Designing a minibinder against a Parabacteroides RelE/ParE family toxin

The target is a type II toxin-antitoxin system RelE/ParE family toxin from Parabacteroides.

Target sequence: MKEKDIVLLRRIVHTEEYDRFYSLLTPGAQKKIDWSLMLIESIQILSAKIVKKLVNTSFYELRVSQDNEYRIILFAIDKTNLLEAEKVLLLNGFVKKSTKDYKREIKKAEKLLNDYIDGNNK

Starting binder, the first baseline: MRFYSKKQKEIIIAARQEAVKEYLENGLSPSDAAEVMKEILEKNGADSSQELIDFIEFFLESL

Modelled complex:
């Protein structure tokens, strides 16, 4: 009897900033994020209820509700459209409390992306 | 920082794929399709918590 092999559509890459954010969350929030990442890895089409493009940026946000409204900023490394991407970078995460949080966190994401790109280029 | 081994993750993804199939191809409701996933998870000794099943039902409703 052959074992089934699961083929993933997208590989997820963590930054240190994402890992620090994740480590401070409750187990319930961590599990919901993990389940959402499994969807990103394995489902061709993702609804805006789970992953949404941030208007006027190159980023997407992963949306997770567990006691707080968590947001994780994503970047599609190899394509402009996340649904077509094979490699996705997790940048920063935050608790959404107001719309002002986005301006600050998008600036952080830009720096994190630039640092990632510089680290991969000598 | 993860709750699932590679094997457990593969079981969860495979079980969810069966729920998607039941929903899309066999016309089960999101709730009934999520119950198919729960049964598969239980048979394989994987996480079958109601929170995961509720999350999958929410996902199916969003398709």
């Amino acid at each position: 009897m052959k074992e089934k092999d699961i083929v993933l559509l997208r590989r997820i890459v963590h930054t240190e900033e994402y890992d620090r954010f994740y480590s401070l969350l409750t187990p319930g929030a961590q599990k919901k994020i993990d389940w959402s990442l499994m969807l990103i890895e394995s489902i061709q089409i993702l609804s805006a209820k789970i992953v949404k493009k941030l208007v006027n940026t190159s980023f997407y946000e992963l949306r997770v509700s567990q006691d707080n409204e968590y947001r994780i900023i994503l970047f599609a490394i190899d394509k402009t459209n996340l649904l077509e991407a094979e490699k996705v970078l997790l940048l920063n995460g935050f608790v959404k409390k107001s719309t002002k949080d986005y301006k600050r966190e998008i600036k952080k994401a830009e720096k994190l992306l630039n640092d990632y790109i510089d680290g991969n280029n000598k | 920082m993860r709750f699932y081994s590679k094997k457990q993750k593969e079981i969860i993804i495979a079980a969810r794929q069966e729920a998607v199939k039941e929903y899309l191809e066999n016309g089960l409701s999101p709730s009934d399709a999520a119950e198919v996933m729960k049964e598969i998870l239980e048979k394989n000794g994987a996480d079958s918590s109601q929170e995961l099943i509720d999350f999958i039902e929410f996902f199916l409703e969003s398709l």

All structures and binding effects described here are computed predictions, not measurements.

Q: What verdict would you give the binder substitution Tyr4 to Phe?

A: Unfavourable; predicted binding goes down. In the binder's opening loop, Phe still lies against target Trp35 and Met38 and adds Asp34, but loses tyrosine's hydrogen bond to Trp35. The hydroxyl probably matters. As with any mutant that brings no improvement, the baseline stays unchanged.

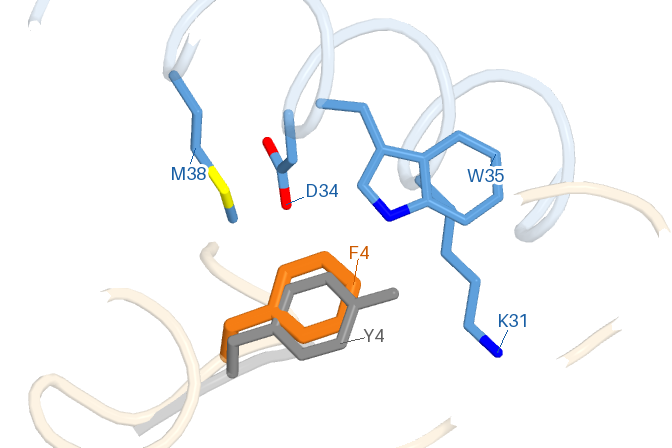
Tyr4 to Phe, with the old side chain gray, the new one orange, and target Lys31, Asp34, Trp35 and Met38 blue. Throughout, dashed lines are the polar contacts of just the one model drawn; the description keeps to bonds found in a majority of the models.

Q: Is this binder improved by Tyr4 to His?

A: It appears not; modelled binding worsens. Histidine also touches target Trp35 and Met38 without making the hydrogen bond. Although polar, its shorter side chain may not reach where tyrosine's hydroxyl does.

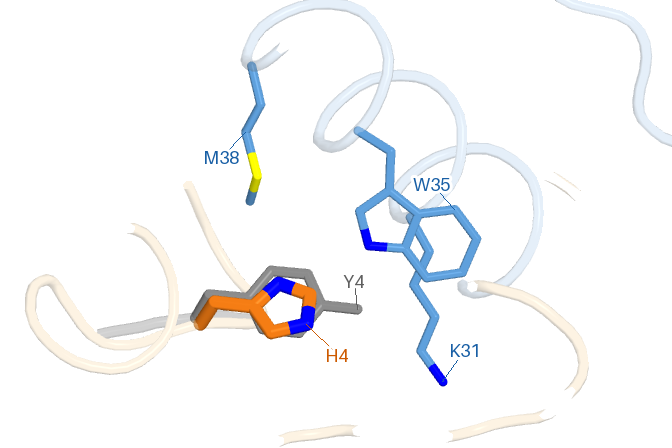
Tyr4 to His, with target Lys31, Trp35 and Met38.

Q: If we introduce Phe59 to Arg, should we expect the binder to improve?

A: No, expect a large decline. Phe59, in the binder's third helix, rests on target Leu39 and Ile43, and the mutant cannot be placed reliably on the target. A charged group is presumably costly to bury against these hydrocarbon side chains.

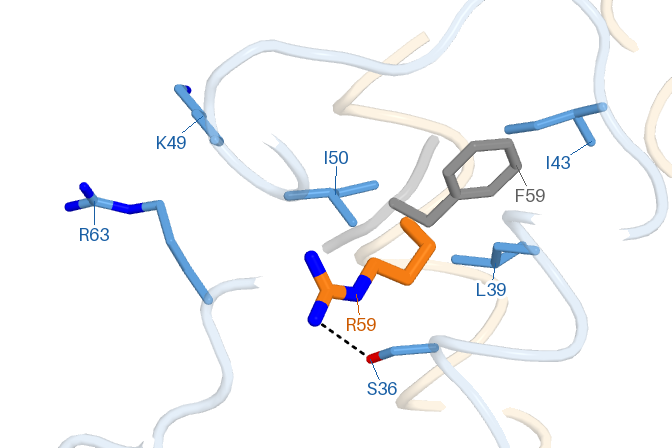
Phe59 to Arg, with target residues including Leu39, Ile43 and Ile50.

Q: What are Met1 to Ile, Arg2 to Lys and Ile13 to Leu together likely to do to binding?

A: They are predicted to diminish it greatly. The two loop positions only graze the target before and after. In the first helix, Leu13 keeps target Ile6 and trades Ser42 for Met38. These modest changes neither explain the drop nor single out one substitution.

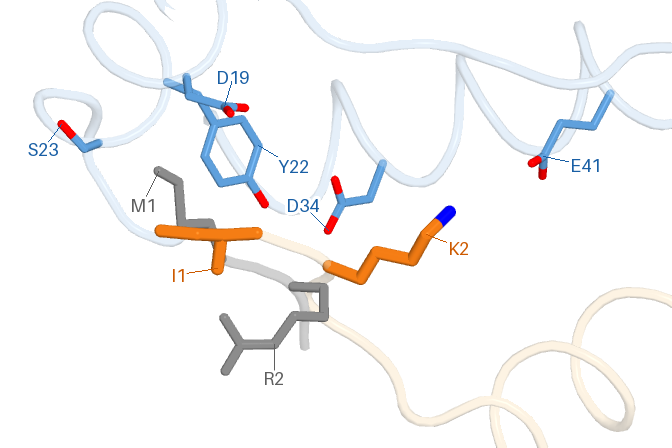
Met1 to Ile and Arg2 to Lys, with target residues including Tyr22 and Asp34.

Q: What verdict would you give Phe55 to Lys?

A: Very unfavourable; computed binding falls sharply. The third-helix ring sits against target Trp35, Ser36 and Leu39, and with lysine no trustworthy bound arrangement emerges. A flexible, charged chain seems a poor cover for this largely nonpolar patch.

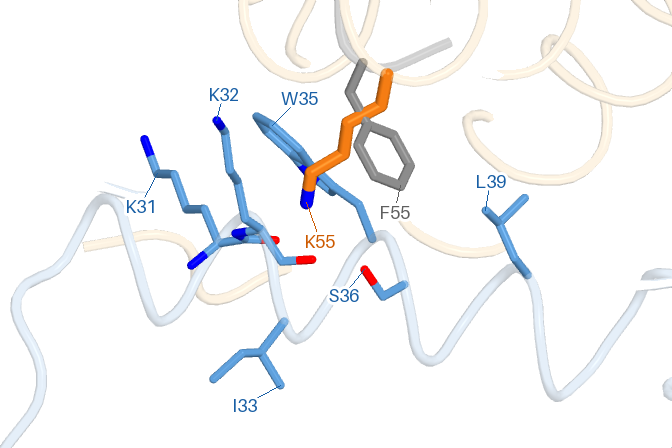
Phe55 to Lys, overlaid on the baseline's pose, with target residues including Trp35, Ser36 and Leu39.

Q: Is this binder improved by Lys9 to Tyr?

A: It appears not; predicted binding hardly changes. This first-helix position keeps its contact with target Met38, while a hydrogen bond replaces the salt bridge to target Glu41. A positive charge here seems dispensable.

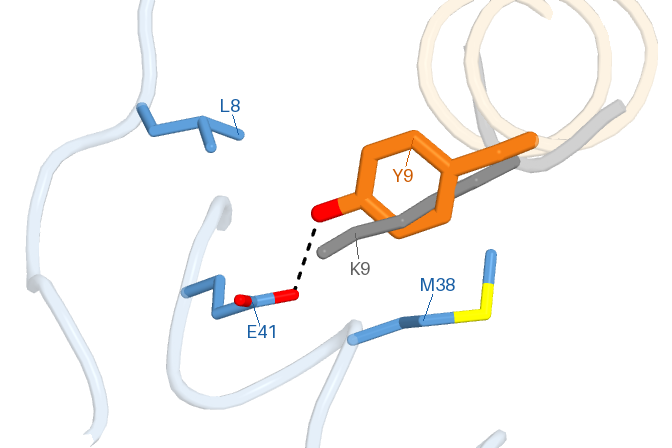
Lys9 to Tyr, with target Leu8, Met38 and Glu41.

Q: If we introduce Glu51 to Val, should we expect an improvement?

A: No, expect a steep decline. Glu51, in the third helix, leans on target Trp35, whereas valine finds no lasting contact. The binder shifts, and its Arg16 loses target Ser42 and Ile43. Short, branched valine may lack the reach or suit the helix poorly.

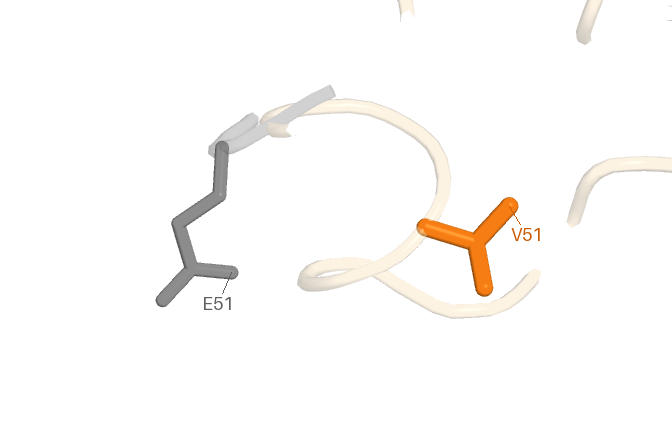
Glu51 to Val, with the old binder overlaid on the new pose and no target residue near enough to draw.

Q: What are Arg2 to Ala, Phe3 to Asp and Ile12 to Val likely to do to binding?

A: The prediction is a large loss, with no dependable placement of the mutant. In the baseline, Phe3 touches target Pro27, Gln30 and Lys31, first-helix Ile12 touches target Met38, and Arg2 makes little contact. Lost packing, or a new negative charge near target Asp34, could be responsible, but the effects cannot be separated.

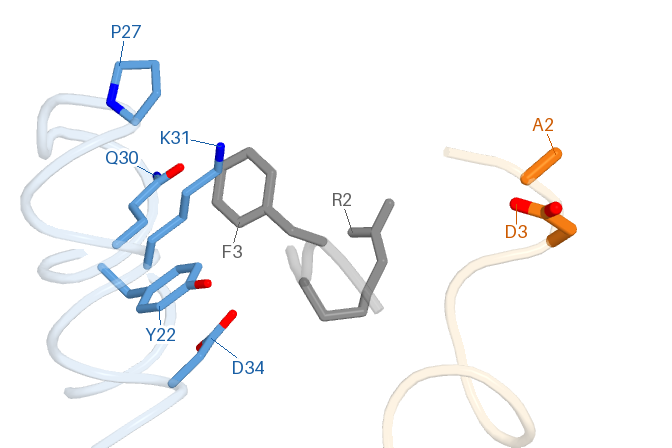
Phe3 to Asp and Arg2 to Ala, overlaid on the baseline's pose, with target residues including Pro27, Gln30 and Lys31.

Q: What verdict would you give Met1 to Ser?

A: Favourable; predicted binding goes up. At the tip of the loop, methionine only brushes target Tyr22 and Asp34, while serine hydrogen-bonds to Asp34. A small polar residue plausibly suits that carboxylate better. Binder Ala14, Ile40 and Asn44 also gain contact with the target's own Met1, which may contribute. This mutant becomes the baseline.

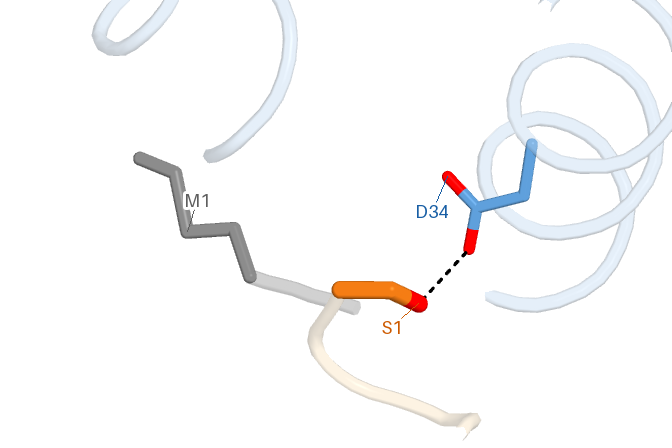
Met1 to Ser, with the old binder overlaid on the new pose, beside target Asp34.

Q: Is the new baseline improved by Ile13 to Val?

A: It appears not; modelled binding stays about level. Valine keeps target Ile6 and Met38 but no longer reaches Ser42, suggesting that this last contact matters little.

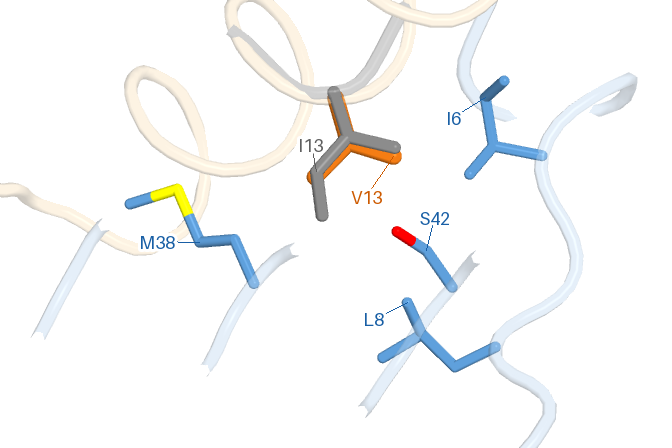
Ile13 to Val, with target Ile6, Leu8, Met38 and Ser42.

Q: If we introduce Arg2 to Ser, Phe3 to Tyr and Glu10 to Leu, should we expect an improvement?

A: No, expect no meaningful change. Tyr3 makes backbone hydrogen bonds to target Tyr22 and Asp34, and first-helix Leu10 settles against target Glu3 and Ile6. However, position 2 loses its hydrogen bond to target Gln30, and position 3 leaves target Pro27 and Gln30. Gains and losses may cancel.

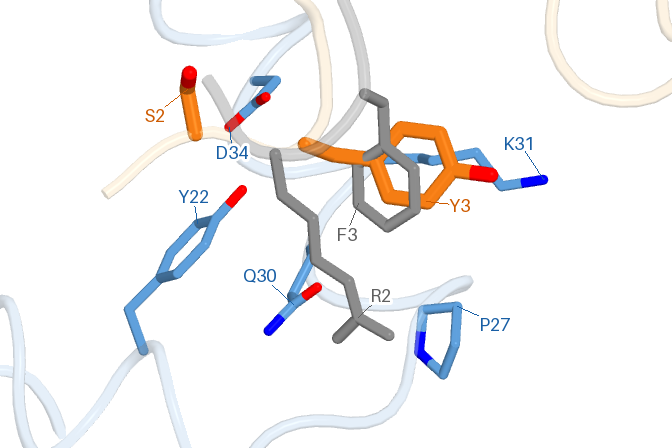
Phe3 to Tyr and Arg2 to Ser, with target residues including Tyr22, Gln30 and Asp34.

Q: What is Leu52 to Lys likely to do to binding?

A: It is predicted to diminish it. Both side chains touch target Trp35 from the third helix, but a charge may be unwelcome beside that ring. Binder Arg16 also exchanges target Ser42 and Ile43 for Trp35, so the cost could be partly indirect.

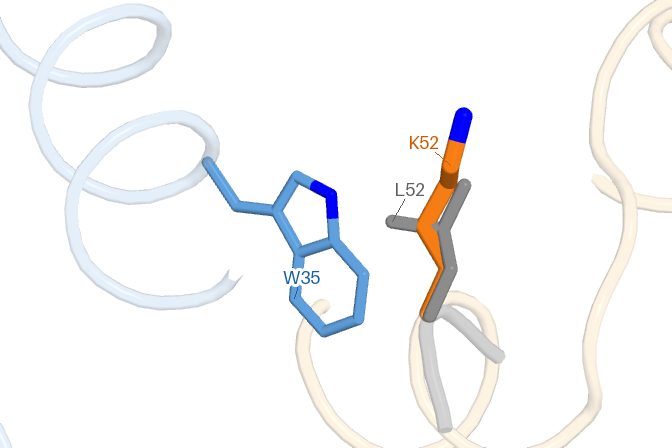
Leu52 to Lys, with target Trp35.

Q: What verdict would you give Ser1 to Lys, Glu10 to Asn and Phe59 to Leu?

A: Very unfavourable; computed binding drops far. Lys1 loses the hydrogen bond to target Asp34 and lies against Asp19 and Tyr22, while position 10 remains peripheral. Leu59 keeps target Leu39 but gives up Ile43 and Ile50. Leucine may underfill that hydrophobic site, though its effect is not isolated.

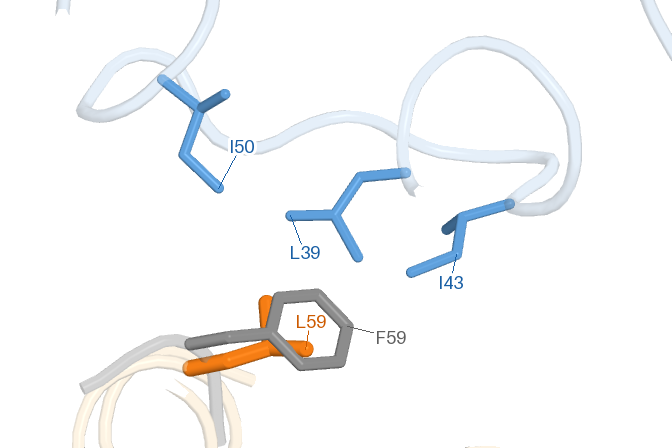
Phe59 to Leu, with target Leu39, Ile43 and Ile50.

Q: Is this binder improved by Arg2 to Ser, Phe3 to Tyr and Arg16 to Gln?

A: It appears so; predicted binding strengthens, and all three join the baseline. Ser2 hydrogen-bonds to target Asp34, Tyr3's backbone to target Tyr22 and Asp34, and binder Ser1 switches to target His14 and Asp19. In the first helix, Gln16 keeps target Leu39, leaves Ser42 and Ile43, and bonds to the backbone of target Trp35. The same loop pair is neutral alongside Glu10 to Leu, so the third substitution seems to matter, but Gln16 is not tested alone.

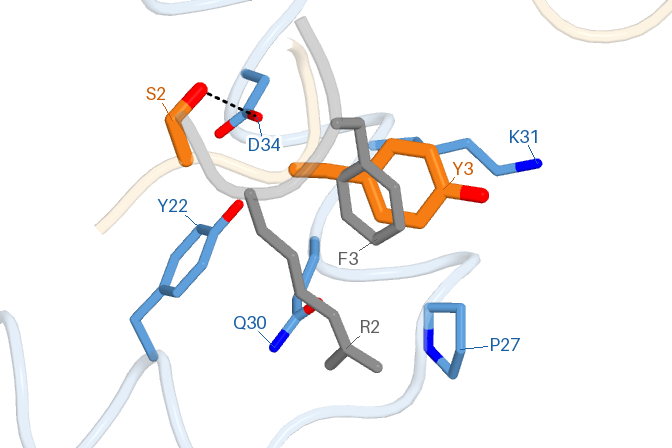
Phe3 to Tyr and Arg2 to Ser, with target residues including Tyr22, Lys31 and Asp34.

Q: If we introduce Ser1 to Lys, Tyr4 to Phe and Ile13 to Phe, should we expect an improvement?

A: No, expect a decline. Lys1 forms a salt bridge with target Asp19 in place of serine's hydrogen bonds. Phe13 trades target Ile6 for Glu41 and Ser42, and Phe4 again lacks the bond to target Trp35. That loss fits the earlier single mutant, although all three substitutions may contribute.

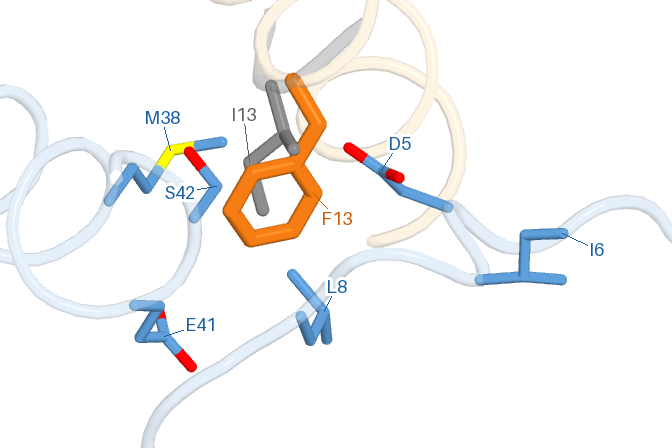
Ile13 to Phe, with target residues including Leu8, Met38, Glu41 and Ser42.

Q: What is Leu52 to Pro likely to do to binding?

A: Likely next to nothing, according to the prediction. Proline preserves the contact with target Trp35. It often disrupts helices, but its tolerance here, where lysine does worse, suggests that staying nonpolar matters more than leucine's shape.

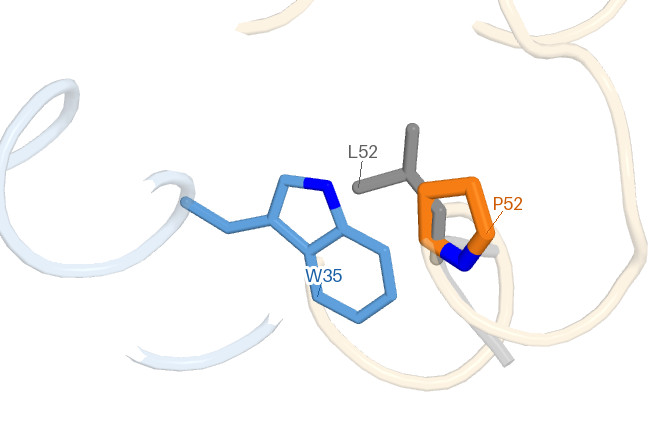
Leu52 to Pro, with target Trp35.

Q: What verdict would you give Tyr3 to Lys, Tyr4 to Leu and Lys9 to Arg?

A: Unfavourable; modelled binding goes down. Lys3 has no stable partner, Leu4 merely skims target Met38, and binder Ser1 and Ser2 lose their hydrogen bonds. Arg9 gains a salt bridge to target Glu41, apparently too little to offset the loosened loop.

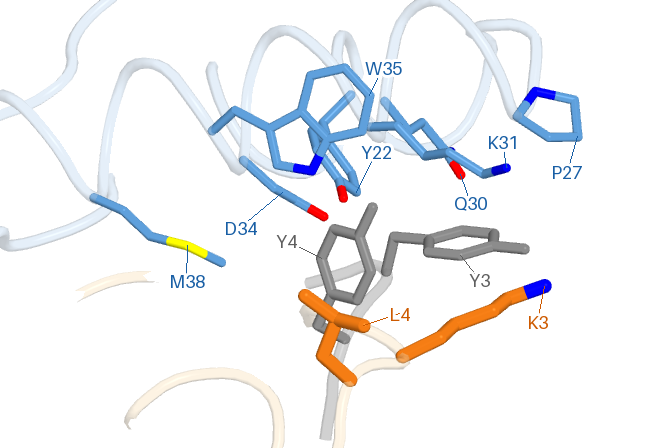
Tyr4 to Leu and Tyr3 to Lys, with target residues including Tyr22, Asp34, Trp35 and Met38.

Q: Is this binder improved by Ala14 to Glu, Gln16 to Met and Ser62 to Thr?

A: It appears not; predicted binding is about the same. First-helix position 14 still only grazes target Ile6. Met16 lies along target Trp35, Met38 and Leu39, perhaps compensating for glutamine's lost hydrogen bond. In the third helix, Thr62 retains a hydroxyl and the bonds to target Ser47.

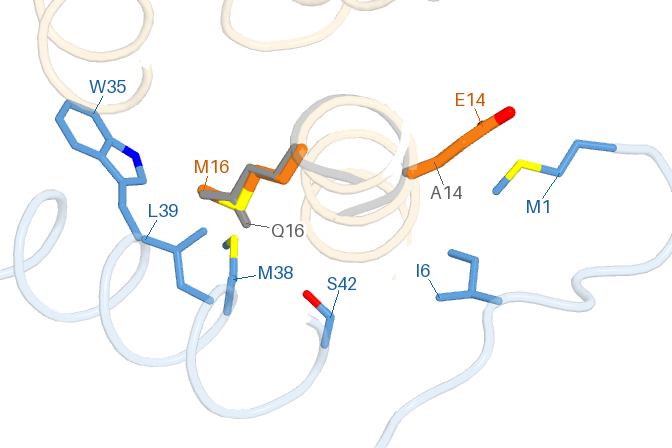
Gln16 to Met and Ala14 to Glu, with target residues including Ile6, Trp35, Met38 and Leu39.

The best design overall carries Met1 to Ser, Arg2 to Ser, Phe3 to Tyr and Arg16 to Gln. Its interface is modelled with confidence, and it is predicted to bind far better than the start.

Final sequence: SSYYSKKQKEIIIAAQQEAVKEYLENGLSPSDAAEVMKEILEKNGADSSQELIDFIEFFLESL

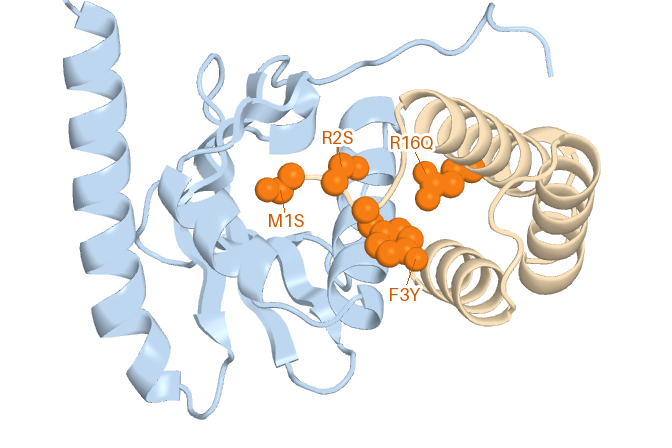
The final complex, with the target pale blue, the binder pale orange and side chains that differ from the start as orange spheres.

The predictions favour a binder that covers the target's hydrophobic surface around Trp35, Leu39, Ile43 and Ile50 with large nonpolar rings at positions 55 and 59. They favour tyrosine at 4, with its hydrogen bond to target Trp35, and a loop in which Ser1, Ser2 and the backbone of Tyr3 bond to target His14, Asp19, Tyr22 and Asp34. Binder position 9 accepts lysine or tyrosine, 13 isoleucine or valine, 52 leucine or proline, and 16 glutamine or, in the combination tried, methionine. The predictions argue against positive charges at 52, 55 and 59, valine in place of Glu51, and combinations that strip the aromatic rings from 3 or 4.